# Shaping a nanobody against a Sulfurimonas methylesterase

The target is protein-glutamate methylesterase from Sulfurimonas, possibly a single domain of it: MLENSQLERVILIGASTGGPGQIEKIIKALPKLKHTTIIIAQHMALDFIASFVKRLGEHSSNSIHIIENALRLRAGEIYICQGITTIHSTNVGLEFHLTCSKEYKYNPDINALFSSFAPFVKSYKTLGIILTGIGDDGVSGCKELSLMGARTITQTQESAIVDGMPLRARQSIESIEIDDTNGIKNKIMEFCN

The starting binder is a 122-residue nanobody: QVQLVESGGGLVQAGGSLRLSCAASGSTSSIDRVGWYRQAPGKQRELVAVIYSQGATGYADSVEGRSTISSDNAKNTVYLQLSSLKPEDTAVYYCNARYFASPSTPRSKEYWGQGTQVTVSS

Predicted structure:
């Protein structure tokens, strides 16, 4: 029944305050993915992650998975991070490693996810995206993706619910593309072709 | 604990070359990534080159084609070779070592060196 499509493209999305609505808009618009995976690090309390994943799944052509330790990255899937999620190579591909701590204030760590994928950017076409949020989590990791050759996009001030993370991305990443939420959605759909 | 010591900075003529070194000591096993940063007067600190434990490297556009980052694991040292130096490369150069999160260390750890001055005269 299931054939594993070759993984060709990876999209990494980081968001905080105001992110869930924008992510839902983007995911709802996507056709069924084939050679692309999407990995989403949305700052959110652990108690809310399952309901967020359920809501995304009810409106998507794609399956939405909560990341568990040692879960394999597969083409055509959408993953929601929990805890501190990093990506590592194995003999057969890429897998997630999950570290949980009672000491972290926010879940997940966007920089850890993005930085861990950076060494693989030369093997997979990569799009790094920083959406609305407070602070600067994800910005340094997105810069690393950019240095490794990934395409990067963040929001205009006007489209961000909270222009903390997008502002820092615009300031720190010289080559980053800037668009409103609908423009970012359209670029994601184009990248998935 | 990890300590990082940069060296190799100095005054150099435009068009010249320098090799910066970042020597690591202490508990250096499992460093996942080493980055070279620079900060010019009045500017934000910027990442200019990175090397990962898997061997992958990346460069900022401002130094691409004029720099090479490499490591010597036997000496626990990462190098940044800079060539075709320009006055705008004048900055304090810092190295940064990062460990990714693990079950025993739930947040990533990073360590900074004290920096080494590079000055490029016209």

The site spans a helical face, including target Ala118, Pro119, Glu144, Leu147 and Met148, and nearby strands and loops bearing Ile84, Thr86 and Tyr104. Initially, binder CDR2 lies against the helices, Arg33 and Arg98 form salt bridges with target Glu144, and CDR3 reaches the strands.

All structures and outcomes here are computed predictions, not laboratory measurements. Numbering is sequential along each chain, with no antibody scheme. Every swap is in the binder, and the parent is the best design so far.

## 1. Positions 56 and 101

Problem: What does Ala56Pro/Ala101Leu do across CDR2 and CDR3?

Solution: The variant is predicted to bind better and becomes the parent. Pro56 keeps alanine's contact with target Pro119, while residue 101 shifts from target Ile84 to Tyr104. A stiffer loop or a longer hydrophobic side chain could explain the gain.

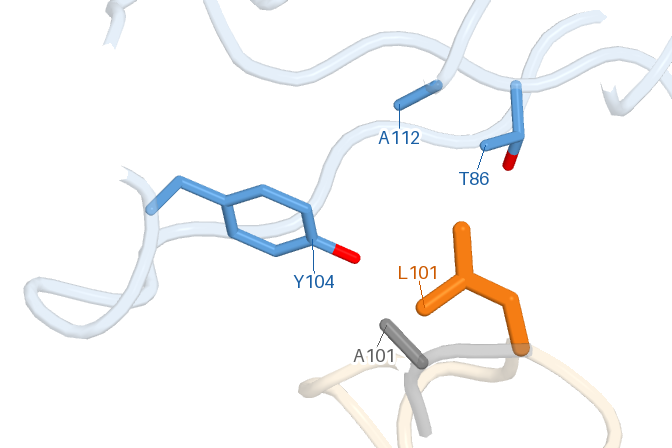
Ala101Leu near target Thr86, Tyr104 and Ala112, with the old side chain gray, the new orange and the target's residues blue. Dashes in these pictures mark polar contacts in a single prediction; the discussion ignores those that don't recur across predictions.

## 2. Positions 54 and 56

Problem: How does CDR2 take Gln54Glu/Pro56Glu?

Solution: Computed binding goes down sharply. Pro56 rested against target Pro119, whereas both glutamates only graze the target. Binder Thr57 gains a backbone hydrogen bond to target Lys122, but charge probably suits this largely nonpolar patch poorly.

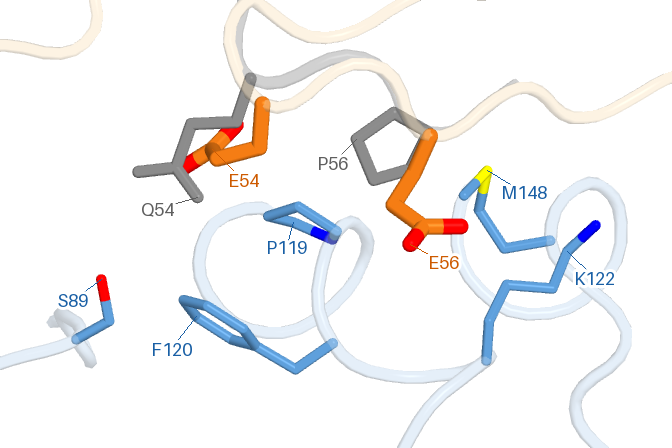
Gln54Glu/Pro56Glu near target Pro119, Phe120, Lys122 and Met148.

## 3. Positions 54 and 103

Problem: What follows from Gln54Lys/Pro103Asp, one charge in CDR2 and another in CDR3?

Solution: Predicted binding is about the same, so the parent stays. Lys54 trades a glancing contact with target Phe120 for a hydrogen bond to Ser89, and residue 103 remains peripheral. Exposed hydrogen bonds compete with water, which may limit their value.

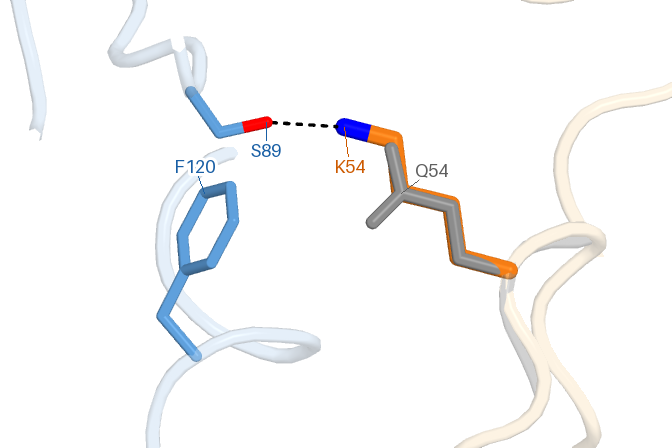
Gln54Lys with target Ser89 and Phe120.

## 4. Positions 101 and 108

Problem: How does CDR3 respond to Leu101Phe/Ser108Thr?

Solution: Computed binding hardly moves, and neither swap is kept. Phe101 meets target Thr86 instead of Tyr104, which binder Arg107 now contacts. Thr108 hydrogen-bonds to target Glu103. The contacts rearrange without apparent benefit.

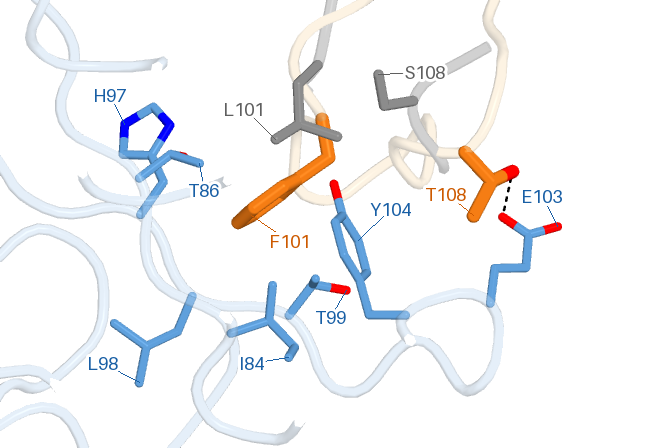
Leu101Phe/Ser108Thr near target Ile84, Thr86, Glu103 and Tyr104.

## 5. Positions 52 and 57

Problem: What comes of Tyr52Asn/Thr57Asp in CDR2?

Solution: The variant is far less likely to bind, by the model, and cannot be placed reliably. The parent's Tyr52 covers target Ala118, Pro119 and Met148 and hydrogen-bonds to Glu144. Asparagine probably cannot span that surface, though Asp57 may contribute too.

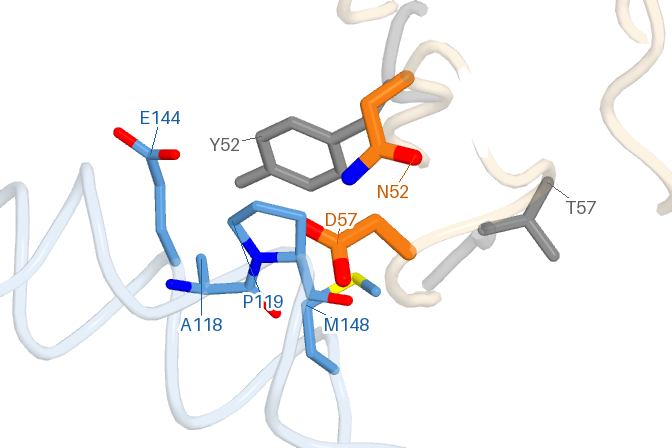
Tyr52Asn/Thr57Asp on the parent's pose, with target Ala118, Pro119, Glu144 and Met148.

## 6. Positions 52 and 107

Problem: And Tyr52Leu/Arg107Tyr, in CDR2 and CDR3?

Solution: This pair is computed to be strongly unfavorable, leaving the binder's placement uncertain. Leucine is hydrophobic but lacks tyrosine's flat ring and hydroxyl. The variant also gives up the arginine that forms a salt bridge with target Glu103.

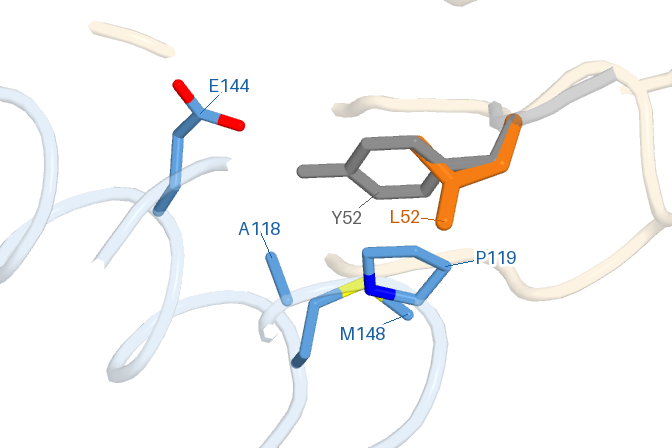
Tyr52Leu on the parent's pose, with target Ala118, Pro119, Glu144 and Met148.

## 7. Positions 102 and 107

Problem: What if Ser102Arg/Arg107Ala moves an arginine along CDR3?

Solution: Predicted binding holds level, and the parent stays. Arg102 gains a hydrogen bond to target His88, while the Glu103 salt bridge and binder Arg98's hydrogen bond to target Ser115 disappear. Arg107 seems dispensable here, which points toward Tyr52 as the costly loss in variant 6.

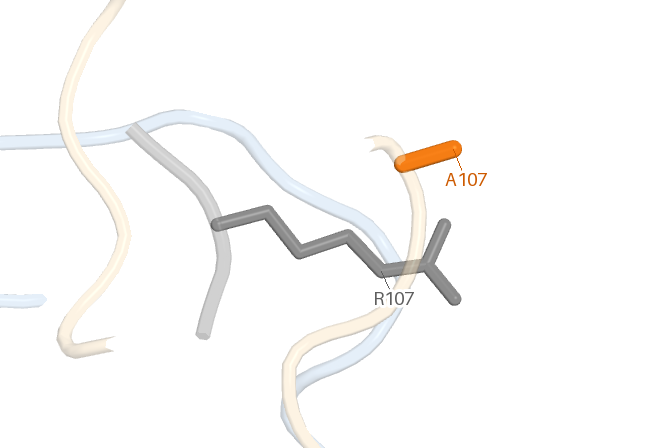
Arg107Ala, with no target residue close enough to draw.

## 8. Positions 56, 101 and 109

Problem: How does Pro56Ala/Leu101Ala/Lys109Ile compare, with both starting alanines restored?

Solution: It is predicted to bind worse. Ala56 still meets target Pro119, and residue 109 has no lasting contact before or after. Ala101 loses leucine's hold on target Tyr104, the most visible explanation.

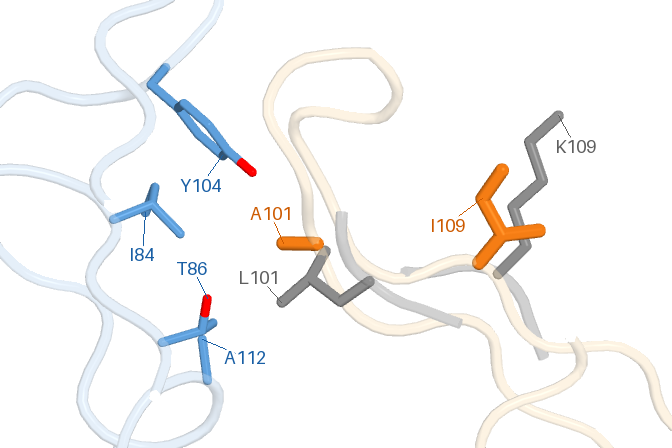
Leu101Ala/Lys109Ile near target Ile84, Thr86, Tyr104 and Ala112.

## 9. Positions 52 and 100

Problem: What happens when Tyr52Lys/Phe100Arg replaces two aromatics with positive charges?

Solution: Computed binding drops steeply, and no dependable pose emerges. Phe100 has no stable target contact in the parent, so suspicion again falls on losing Tyr52. Lysine could in principle pair with target Glu144, but offers no ring to cover the neighboring nonpolar surface.

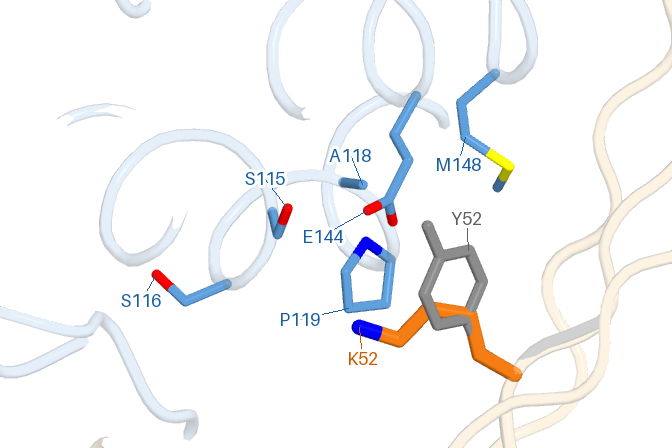
Tyr52Lys on the parent's pose, with target Ala118, Pro119, Glu144 and Met148.

## 10. Positions 58 and 59

Problem: What does Gly58Gln/Tyr59Phe do at the end of CDR2?

Solution: The variant is predicted to bind much worse, with no trustworthy placement. In the parent, Gly58 skims target Leu147 and Met148, and Tyr59 shares a backbone hydrogen bond with Leu147. Phenylalanine could keep that bond, so crowding by glutamine is the likelier cause.

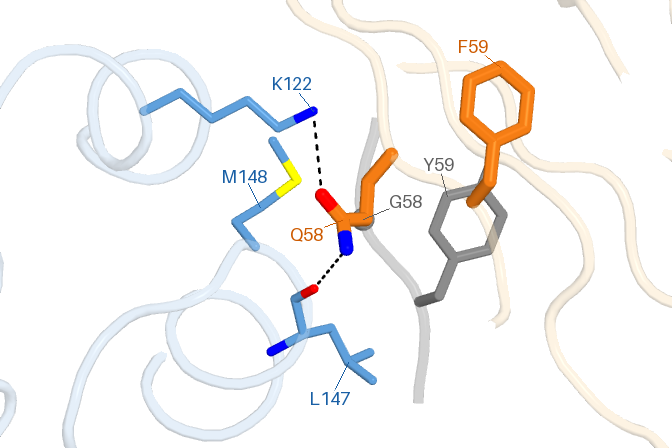
Gly58Gln/Tyr59Phe with target Lys122, Leu147 and Met148.

## 11. Positions 56 and 106

Problem: What is the effect of replacing a proline in both CDR2 and CDR3, with Pro56Tyr/Pro106Leu?

Solution: Computed binding falls a long way. Tyr56 reaches target Pro119 and Lys122, but binder Tyr52 loses target Ala118, and Leu106 only brushes the strands. The bulkier ring may displace Tyr52, or the loops may miss proline's rigidity.

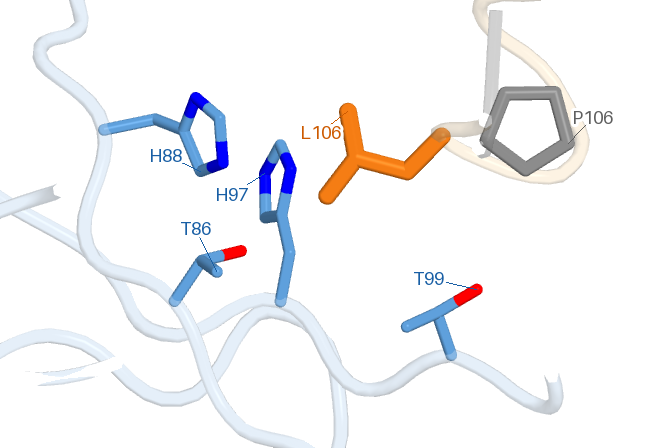
Pro106Leu near target Thr86, His88, His97 and Thr99.

## 12. Positions 105 and 108

Problem: How does Thr105Ile/Ser108Asn fare in CDR3?

Solution: By the model it is more likely to bind, and it becomes the parent. Neither new side chain holds a target contact, although binder Arg107 gains a hydrogen bond to the backbone of target Glu103. The contacts explain little, and the effect may come through loop shape.

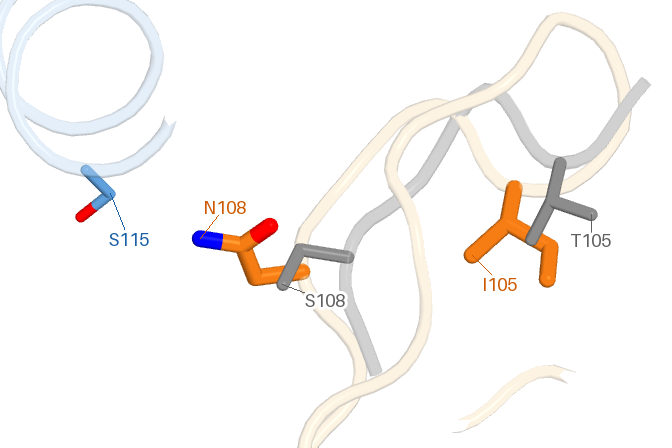
Thr105Ile/Ser108Asn with target Ser115.

## 13. Positions 54, 58 and 107

Problem: What results from Gln54Arg/Gly58Val/Arg107Lys?

Solution: The combination is computed to be highly unfavorable, and its pose is uncertain. It replaces Gln54, which lies against target Pro119, and Arg107, which bonds to Glu103. Both positions tolerated other swaps earlier, so branched Val58 near target Leu147 is the leading suspect.

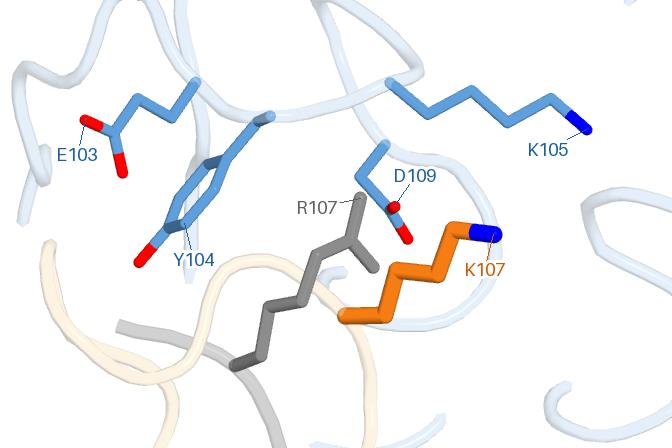
Arg107Lys near target Glu103, Tyr104, Lys105 and Asp109.

## 14. Positions 58 and 59

Problem: What about Gly58Ile/Tyr59Thr in CDR2?

Solution: Predicted binding is far worse. Ile58 presses against target Leu147 and Met148, but residue 59's backbone hydrogen bond and binder Leu47's contact, both with Leu147, vanish. Isoleucine may wedge the surfaces apart.

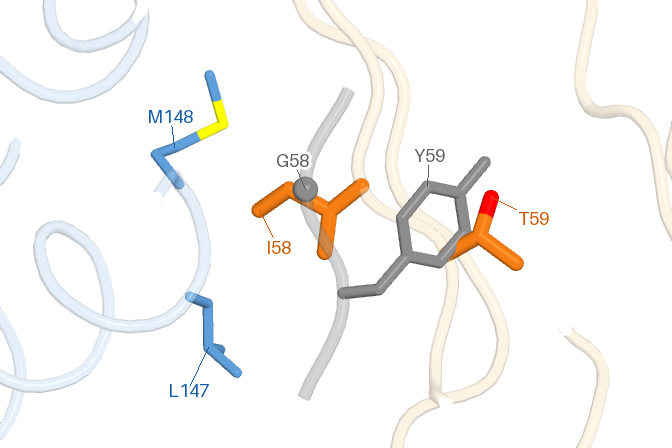
Gly58Ile/Tyr59Thr with target Leu147 and Met148.

## 15. Positions 58, 59 and 101

Problem: Where does Gly58Ala/Tyr59Gly/Leu101Ile lead?

Solution: Computed binding goes up, making this the parent. Binder Ala58 and Val50 settle against target Leu147, and Tyr52 adds contact with Glu144. Where Leu101 met target Thr86, Ile101 also reaches Ile84 and Ala112. A closer fit at either patch could be responsible. Residue 59 again loses its backbone hydrogen bond, so that bond appears inessential.

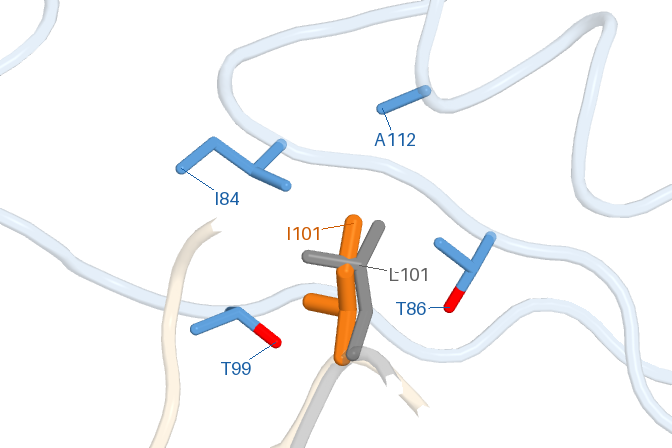
Leu101Ile with target Ile84, Thr86, Thr99 and Ala112.

## 16. Positions 56 and 101

Problem: What does Pro56Ala/Ile101Ala do to this parent?

Solution: The variant is predicted to bind far worse. Ala56 retains target Pro119, but Ala101 leaves Ile84, Thr86 and Ala112 and merely grazes Tyr104. Lost hydrophobic contact is a plausible cause, although the proline's share is not isolated.

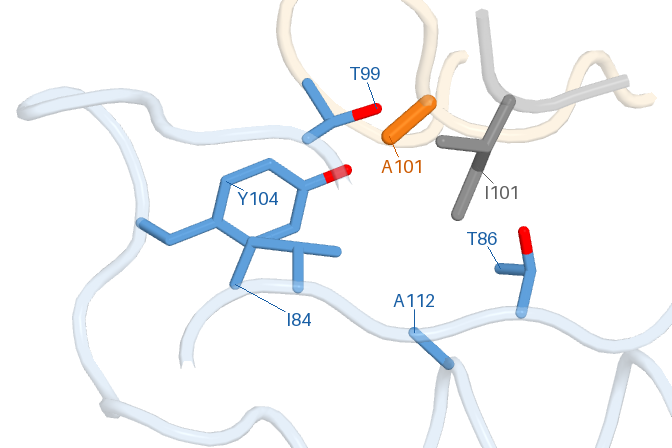
Ile101Ala near target Ile84, Thr86, Tyr104 and Ala112.

## What this target wants

The best design is variant 15, carrying Ala56Pro/Gly58Ala/Tyr59Gly/Ala101Ile/Thr105Ile/Ser108Asn. It is predicted to bind far better than the start, with a confidently modelled interface.

Its sequence is: QVQLVESGGGLVQAGGSLRLSCAASGSTSSIDRVGWYRQAPGKQRELVAVIYSQGPTAGADSVEGRSTISSDNAKNTVYLQLSSLKPEDTAVYYCNARYFISPSIPRNKEYWGQGTQVTVSS

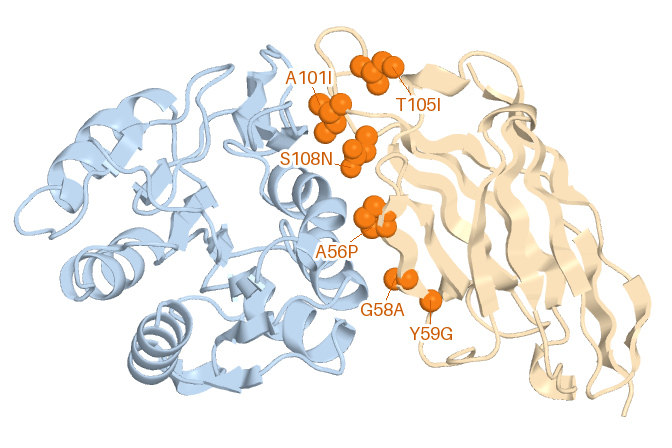
The final complex, target pale blue and binder pale orange, with side chains that differ from the start as orange spheres.

The predictions favor tyrosine at binder position 52, covering target Ala118, Pro119 and Met148 while hydrogen-bonding to Glu144. Binder Arg33 and Arg98 form salt bridges to that glutamate, though neither is varied here. They also favor compact Pro56 against target Pro119, a small residue at 58 joining Leu47 and Val50 around target Leu147, and a sizeable hydrophobic residue at 101, with isoleucine fitting against target Ile84, Thr86 and Ala112.

Judging from swaps that always come in combination, the predictions argue against replacing Tyr52, putting glutamate or tyrosine at 56, exceeding alanine's size at 58, or shrinking 101 to alanine. New hydrogen bonds from side chains at the rim bring no clear computed gain.